The target was molybdopterin dehydrogenase from Bacillota.

Target sequence: MVNTHYPTSYEEALELLNTYKPTIVAGGTDLMVRKRAWSDLPTNFDKDVLFVGQLEELNYIDRQGSNIHIGAGVTLEDIMDHFHTPTLLSEAIKIMASPAIRHSATLAGNVVNASPAGDTLPVLYVLDSVVVLESVEGIRHVPIHSFITGPGKTIMSHNEMIKEIILSGHKFNHSVYRKVGGRKADAISKLSVCMIMDIKKGIIQDFRAAFGAVGPTVIRDKAIESKLIGKSLTWLDDHTEDIGKWYEPIIKPIDDQRSSASYRKTCTINLLTDFIKHIKHHA

Starting binder sequence: GSSDRLQNIMLFILAFVYNALFKPFSEEVIESFEADFKAMAEMLEDPEVLEQLKEFLESLLKQVTNEKVKEILEALIKIVEKKLEEMKQ

This is the structural model for those sequences.
Amino acid sequence: MVNTHYPTSYEEALELLNTYKPTIVAGGTDLMVRKRAWSDLPTNFDKDVLFVGQLEELNYIDRQGSNIHIGAGVTLEDIMDHFHTPTLLSEAIKIMASPAIRHSATLAGNVVNASPAGDTLPVLYVLDSVVVLESVEGIRHVPIHSFITGPGKTIMSHNEMIKEIILSGHKFNHSVYRKVGGRKADAISKLSVCMIMDIKKGIIQDFRAAFGAVGPTVIRDKAIESKLIGKSLTWLDDHTEDIGKWYEPIIKPIDDQRSSASYRKTCTINLLTDFIKHIKHHA
Amino acid sequence: GSSDRLQNIMLFILAFVYNALFKPFSEEVIESFEADFKAMAEMLEDPEVLEQLKEFLESLLKQVTNEKVKEILEALIKIVEKKLEEMKQ
Repeated sequence: MVNTHYPTSYEEALELLNTYKPTIVAGGTDLMVRKRAWSDLPTNFDKDVLFVGQLEELNYIDRQGSNIHIGAGVTLEDIMDHFHTPTLLSEAIKIMASPAIRHSATLAGNVVNASPAGDTLPVLYVLDSVVVLESVEGIRHVPIHSFITGPGKTIMSHNEMIKEIILSGHKFNHSVYRKVGGRKADAISKLSVCMIMDIKKGIIQDFRAAFGAVGPTVIRDKAIESKLIGKSLTWLDDHTEDIGKWYEPIIKPIDDQRSSASYRKTCTINLLTDFIKHIKHHA
Repeated sequence: GSSDRLQNIMLFILAFVYNALFKPFSEEVIESFEADFKAMAEMLEDPEVLEQLKEFLESLLKQVTNEKVKEILEALIKIVEKKLEEMKQ
């Protein structure tokens, strides 16, 4: 028998999660089709269902210092409209989610799903996001790049859930999010990039670049990024091709029916170098 | 496979309908949901899988008292019935 659970508190939700290890529904958490939501569902569900979307303890967006805390119950629509939400994240959500998805999906659900093509993920990587996991045994904080270990794979235990996601509220001088959809017939050849740069008095203070759908997880390389820190705009102009060459070995898309790995790699590098060129014109 | 697609569609329905019980959605959001559902249902090629989806929707419809959610579920059922009728051709 598959049961549905409607906890009235977060503490009760954690106890039920620990006892039954159910599938969580919060309008976009990792709720997969394995649970009955009502008393008489098809028999192809195999786990109990835990509904957490009405728990006020999970329904918040708070600024704490330079960080933004987003509760696991907050829908993408509420994130997109909230005045604390970084512009880069709200723009990514607007581009990528239908109205129906925005009103039923959550950021936590996108993170748990851990799709290589998960369109919010490059933004979260650039924002140095932290996943806060909780169970009856306690809380742990995990950087997003350590939380996601492969396509659809995370370090989350079956008795854990995401309580919140913490991300940077810092406002960057230059930022871009781009999603490249294929032609009409190439829907699965999508790639995405999220990049930022801070420049002060002509000197690079910060640079971050994250690439989605061109590896098994989002690609971000802090060692490469650090090579730009402290460099001048003249240096940046002189080294645009070199920077592209530094990223080339770590951009590892695979061939599919609709595009070659070579095409997707070239497109990714062009988006990177285009961003650098635009910074020069607007710095 | 087809079983995974059915389960994903059922999950999408559950997530949307559950939220609709607590917050009224605009006509735009509901139309978006119906369009997304139609696109997902078009990917189901097995009439038996579509019949299972219809049975799921009918089961939800029987348990719901909210009139707006009933209208949504009735619209989804009509989409599935139309697809099943087309497959008889």

All structures and binding outcomes here are predictions from modeled interfaces, not measurements.

## Round 1: Leu60Ile

The Leu60Ile variant showed essentially unchanged predicted binding. Leu60, in the binder's third helix, had no lasting target contact, whereas isoleucine rested against the target's Trp38. The binder shifted, gaining contacts along its first helix but losing Ala15's packing on target Gly27 and Lys23's salt bridge to target Asp78. Gains and losses may have canceled, and the starting design remained the reference.

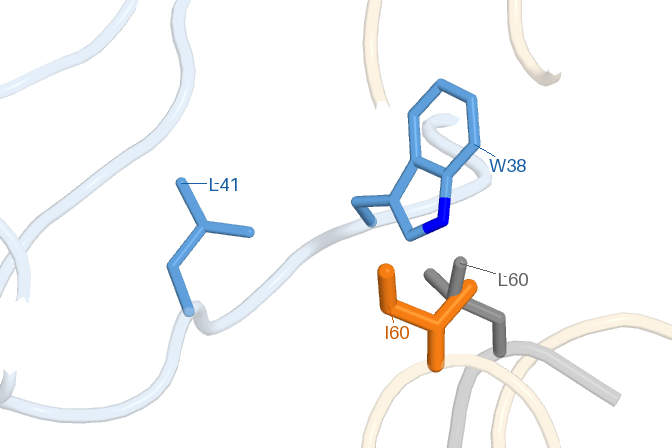
Leu60Ile near target Trp38 and Leu41, with the old side chain in gray, the new one in orange and target residues in blue. The close-ups each come from a single predicted structure, whose polar contacts are dashed; the discussion ignores those that don't recur across predictions.

## Round 2: Leu11Phe + Asp36Phe

With Leu11Phe + Asp36Phe, predicted binding fell sharply, and the binder could no longer be placed reliably. Leu11 in the first helix had packed against target Leu31, and Asp36 in the second had hydrogen-bonded to target Ser98. Phenylalanine could have crowded the first site and could not supply that bond at the second, but the effects were not separated. Both replacements were dropped.

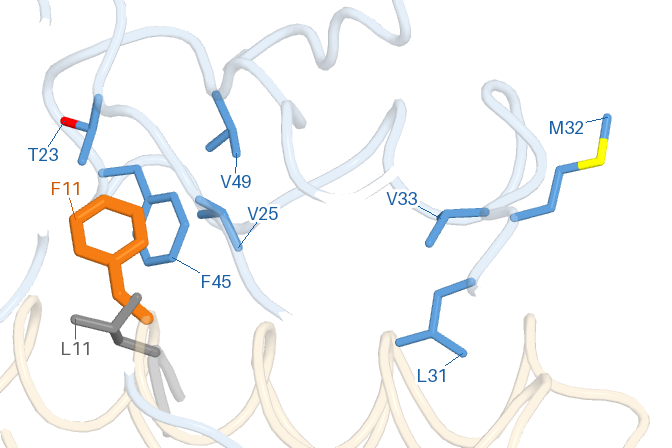
Leu11Phe among target Thr23, Val25, Leu31 and Phe45.

## Round 3: Gln7Asn + Glu74Arg

Where Gln7Asn + Glu74Arg was introduced, modeled affinity was roughly preserved. Either amide at position 7 only grazed target Asn44, and the charge reversal in the fourth helix lay away from the interface. Binder Ala15 lost its packing on target Gly27 at little apparent cost. The reference was kept.

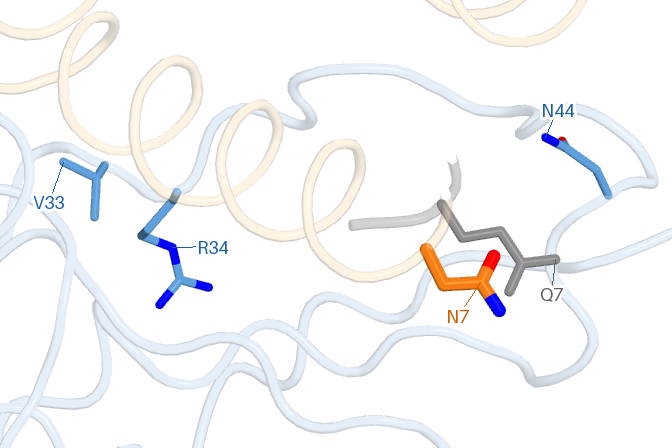
Gln7Asn near target Val33, Arg34 and Asn44.

## Round 4: Asn19Ala + Pro47Leu

The Asn19Ala + Pro47Leu variant showed about the same predicted binding. Asn19 in the first helix had only brushed the target around Gly27 and His103, and alanine was similarly detached. Position 47 in the third helix made no stable contact with either side chain. As the binder shifted, its Tyr18 gained a hydrogen bond to target Gln54 and its Phe16 reached target Ser104, but its Lys23 salt bridge broke. Neither replacement was retained.

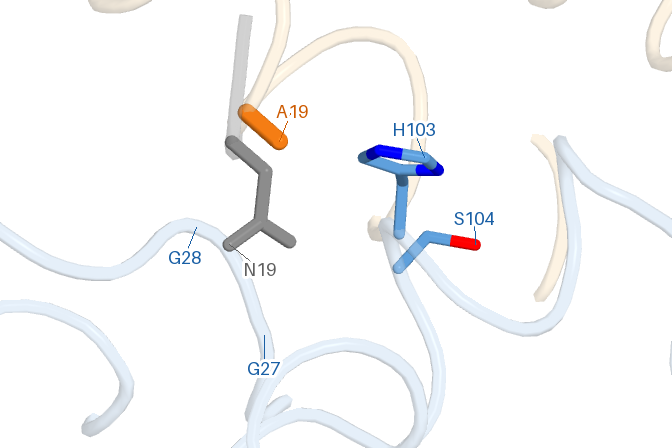
Asn19Ala beside target Gly27, Gly28, His103 and Ser104.

## Round 5: Phe22Leu

With Phe22Leu, predicted binding went up. At the end of the first helix, phenylalanine had packed on target Gln54, while leucine lay lightly against the target's Gly27 to Asp30 loop, Gly53 and Gln54. The binder repositioned, giving up Ala15's packing but bringing Phe16 onto target Ser104, Phe56 onto target Phe45 and Tyr18 into a hydrogen bond with target Gln54. The smaller side chain probably allowed a better overall fit. This variant became the reference.

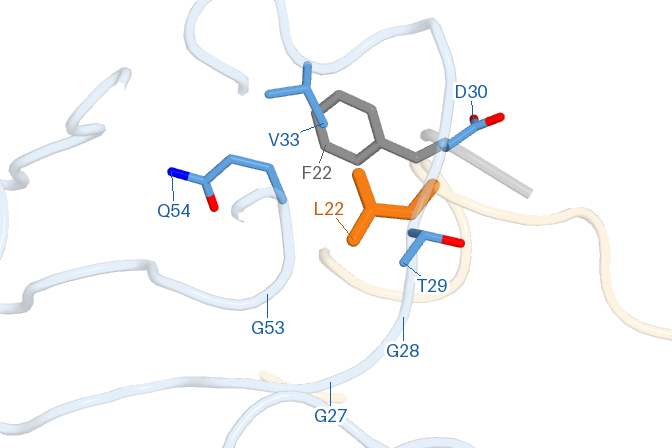
Phe22Leu near target Gly27, Gly28, Thr29, Asp30, Gly53 and Gln54.

## Round 6: Leu14Ala

Where Leu14Ala was made, computed affinity slipped. Leu14, midway along the first helix, had packed against target Trp38 and Leu41, and alanine kept neither contact. A methyl group was probably too short to cover this hydrophobic patch. The binder shifted and its Leu11 met target Asp30, but that did not compensate. Leu14 stayed.

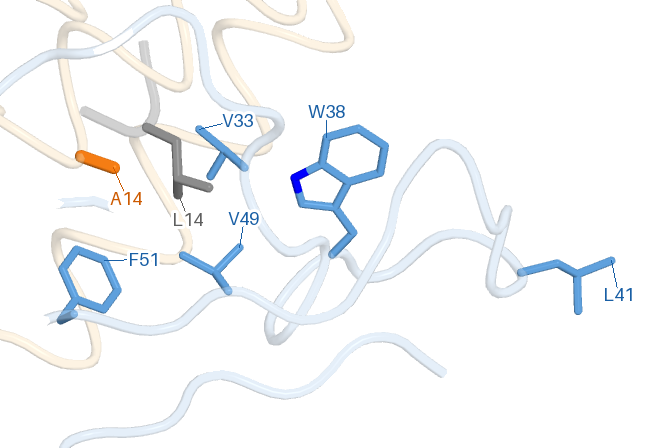
Leu14Ala facing target Trp38, Leu41, Val49 and Phe51.

## Round 7: Ala15Val + Asn19Arg

The Ala15Val + Asn19Arg variant showed little change in predicted binding. Valine packed on target Gly27, Gly28 and Ser104, where alanine had made only faint contact. Arginine kept Asn19's hydrogen bond to the target's Ala26 backbone, traded the one to Gly28 for Gly73, and reached Thr75 and Ser104. However, the binder moved, and its Phe16 and Phe56 lost packing, perhaps offsetting these gains. The reference stood.

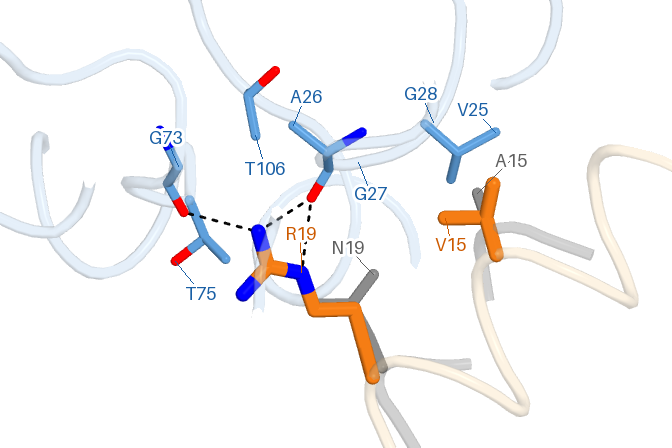
Ala15Val + Asn19Arg near target Ala26, Gly27, Gly28, Gly73 and Thr75.

## Round 8: Ala15Tyr + Leu22Gln

With Ala15Tyr + Leu22Gln, predicted binding dropped steeply, leaving no dependable model of the complex. Binder Ala15 had sat near target Val25 and Ser104, and binder Leu22 near the target's glycine-rich loop. A rigid aromatic ring may not have fitted at 15, or a polar amide may have been poorly accommodated at 22. Both were discarded.

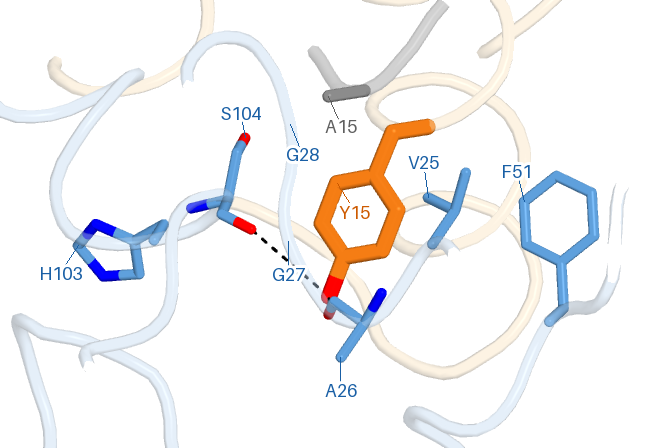
Ala15Tyr near target Val25, Gly27, Gly28 and Ser104.

## Round 9: Leu11Asn + Leu14Phe

Where Leu11Asn + Leu14Phe was introduced, modeled affinity declined. Polar asparagine lost Leu11's packing on target Phe45, and phenylalanine at 14 held target Trp38 but not Leu41. Binder Met10, Phe16 and Phe56 also lost packing, despite new contacts from Tyr18 and Asn19. The hydrophobic face seemed to fit less well, though neither replacement could be blamed alone. Both leucines stayed.

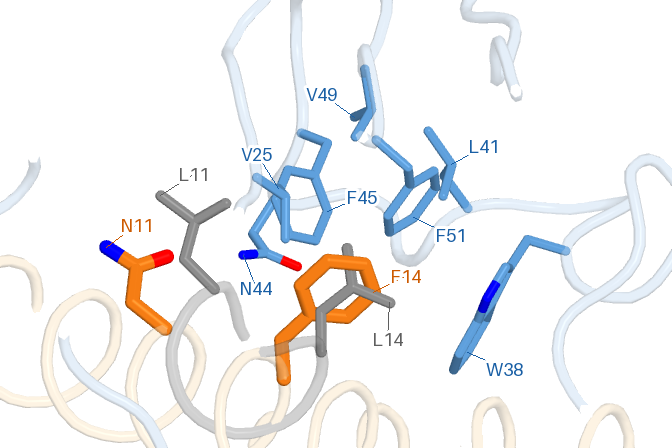
Leu11Asn + Leu14Phe against target Trp38, Leu41, Phe45 and Phe51.

## Round 10: Ala15Lys + Lys23Arg

The Ala15Lys + Lys23Arg variant showed improved predicted binding. Like alanine, lysine at 15 only skimmed target Val25 and Ser104. In the loop after the first helix, Lys23 had been marginally in touch with target Asp78, whereas arginine hydrogen-bonded to the target's His103 backbone. Binder Tyr18 also gained packing on target Val25. Arginine's reach and hydrogen-bond donors offered a plausible explanation, but it was not tested alone. The pair entered the reference.

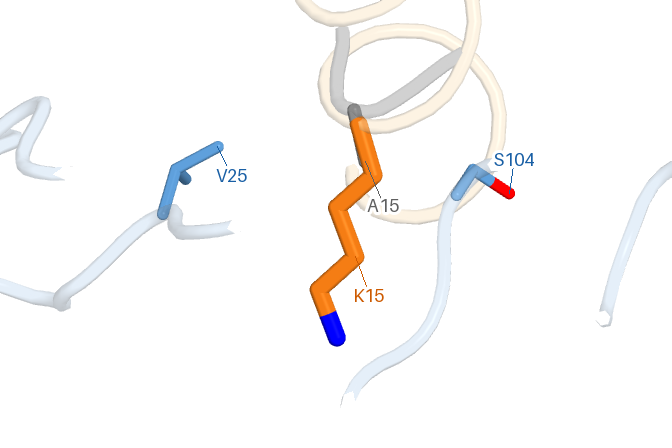
Ala15Lys beside target Val25 and Ser104.

## Round 11: Ser59Ala

With Ser59Ala, predicted binding went down. Both side chains packed from the third helix onto target Pro42, and binder Lys15 even gained packing on target Val25. The contacts did not explain the decline. Ser59 was kept.

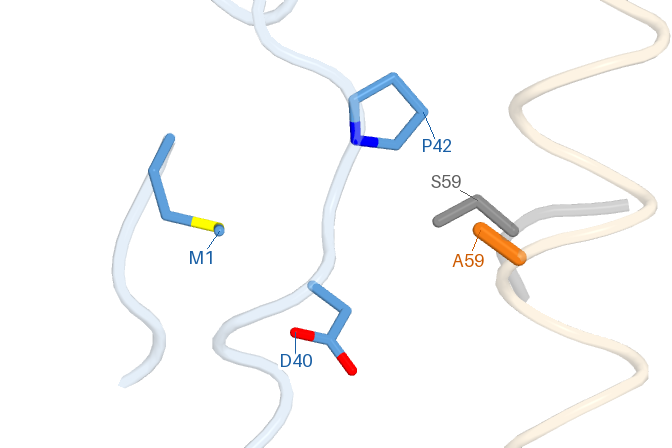
Ser59Ala near target Met1, Asp40 and Pro42.

## Round 12: Arg23Val + Ser32Tyr

Where Arg23Val + Ser32Tyr was made, computed affinity fell substantially. Valine lost arginine's bond to the target's His103 backbone and merely brushed target Thr29. Tyrosine in the second helix still packed on target Pro99 but lacked serine's hydrogen bond to the Ala100 backbone. Losing these polar anchors probably outweighed new contacts from binder Gln7 and Lys15, although the share of each was unknown. The reference was unchanged.

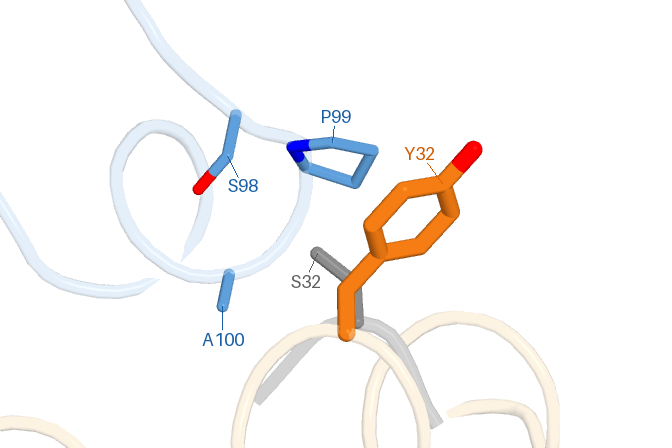
Ser32Tyr beside target Ser98, Pro99 and Ala100.

## Round 13: Tyr18Met + Val29Ala

The Tyr18Met + Val29Ala variant showed greatly reduced predicted binding, with no trustworthy placement on the target. Binder Tyr18 had packed on target Val25, Phe51 and Gly53 while hydrogen-bonding to Gln54 and the backbone at Gly53 and Gln54. Methionine offered neither ring nor hydroxyl. Alanine also shortened binder Val29, which had rested on target His103, so either loss could have contributed. Neither replacement was kept.

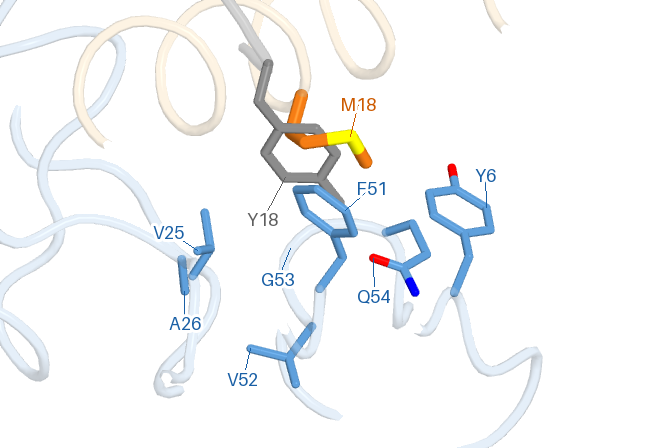
Tyr18Met among target Val25, Phe51, Gly53 and Gln54.

## Round 14: Lys82Glu

With Lys82Glu, predicted binding stayed about level. Neither residue at this fourth-helix position engaged the target, which probably explained why reversing the charge mattered so little. The reference retained Lys82.

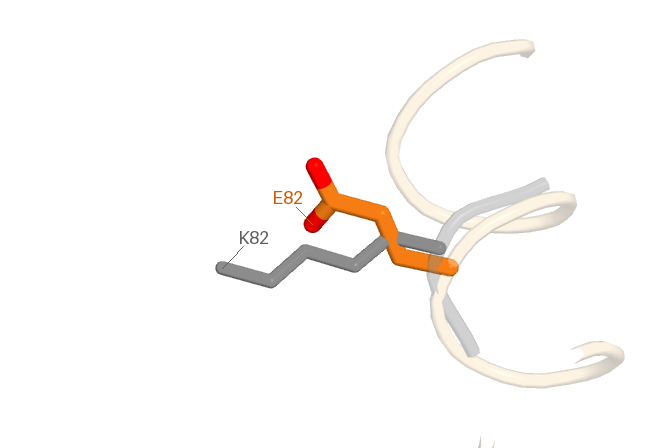
Lys82Glu, with no target residue close enough to be drawn.

## Round 15: Tyr18Phe + Asn19Glu

Where Tyr18Phe + Asn19Glu was introduced, modeled affinity plunged. Phenylalanine still packed on target Phe51 and met Gly27 and Gly28, but Tyr18's hydrogen bonds were gone. Glutamate, unable to donate a hydrogen bond, lost Asn19's link to the target's Ala26 backbone. Binder Leu14 and Leu22 also lost packing, although Arg23 paired with target Asp78. Earlier variants had tolerated alanine or arginine at 19, pointing toward the missing hydroxyl, but the new negative charge could also have hurt. Both replacements were dropped.

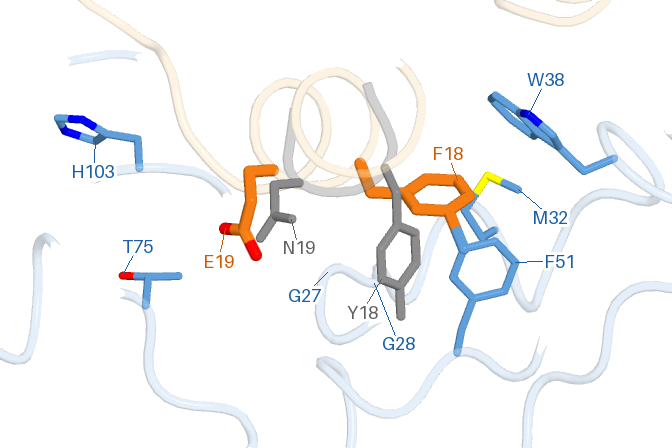
Tyr18Phe + Asn19Glu near target Gly27, Gly28, Phe51, Thr75 and His103.

## Round 16: Gln7Asn + Phe25Leu

The Gln7Asn + Phe25Leu variant showed much weaker predicted binding. Gln7 had by now formed a hydrogen bond to the target's Asn44 backbone, which the shorter asparagine missed. Leucine at loop position 25 still packed on target His103, but binder Phe16 moved from target Ala100 and Ser104 onto His103. New contacts from binder Arg23 and Glu28 did not compensate. Gln7Asn had been tolerated in round 3, before that bond existed, so either its loss or the missing ring could have mattered here. The reference was kept.

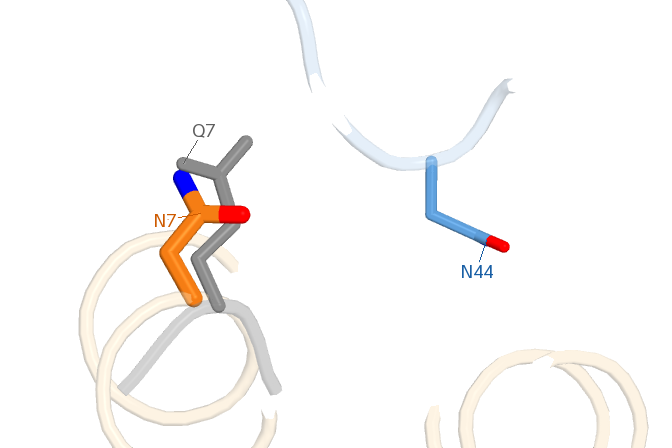
Gln7Asn beside target Asn44.

## Round 17: Thr65Glu + Leu76Ala

With Thr65Glu + Leu76Ala, predicted binding rose. Thr65, in the loop after the third helix, had no persistent target contact, whereas glutamate formed a salt bridge with target Lys35. Position 76 in the fourth helix stayed off the interface. Binder Arg23 paired with target Asp78, Leu22 packed on target Thr29, and Ser32 gained packing on target Ala100 as Phe33 lost it. The added charge pairing was a likely contributor, though an indirect effect of Leu76Ala remained possible. This variant became the reference.

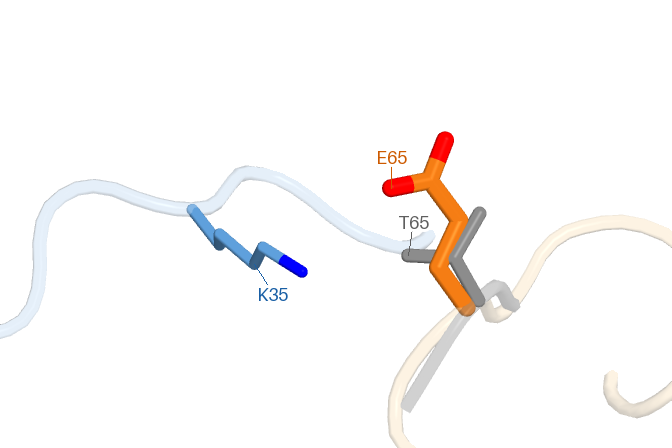
Thr65Glu beside target Lys35.

## The final design and what the target wants

The best design carried Ala15Lys + Phe22Leu + Lys23Arg + Thr65Glu + Leu76Ala. It had a confidently modeled interface and was predicted to bind far better than the start.

Final binder sequence: GSSDRLQNIMLFILKFVYNALLRPFSEEVIESFEADFKAMAEMLEDPEVLEQLKEFLESLLKQVENEKVKEILEAAIKIVEKKLEEMKQ

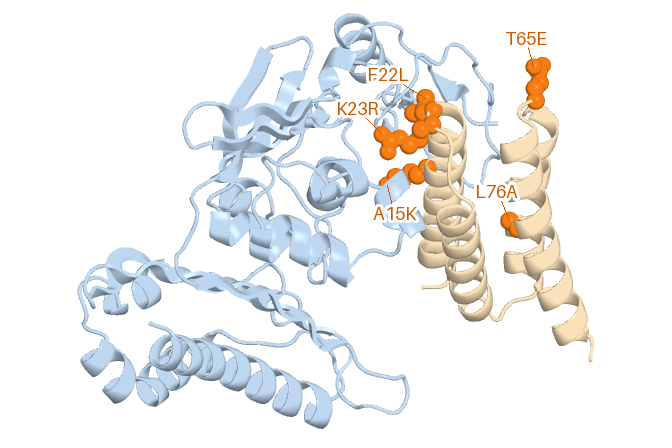
The final complex, with the target in pale blue, the binder in pale orange and side chains that differ from the start as orange spheres.

The predictions favored a first helix with a hydrophobic face, with Met10, Leu11 and especially Leu14 covering the target's Thr23, Leu41, Phe45, Val49 and Phe51. They favored tyrosine at binder position 18, combining ring packing with hydrogen bonds around target Gly53 and Gln54, and leucine over phenylalanine at 22. In the final model, binder Val17, Leu21, Leu60, Gln63 and Val64 also gathered around target Trp38.

Near the target's Ser98 to Ser104 stretch, the favored design used Phe16, Phe25 and Val29 for packing, and small polar Ser32 and Asp36 for hydrogen bonds. At the edges, the predictions favored complementary charges, with binder Arg23 facing target Asp78 and binder Glu65 facing target Lys35. Much of this evidence came from paired replacements.

The clearest changes to avoid, according to the predictions, were alanine at binder position 14 or 59. They also disfavored pairs that removed Tyr18 or the ring of Phe25, or put aromatic rings at 11, 14, 15, 32 or 36. Charge reversals away from the interface, at 74 and 82, made little predicted difference.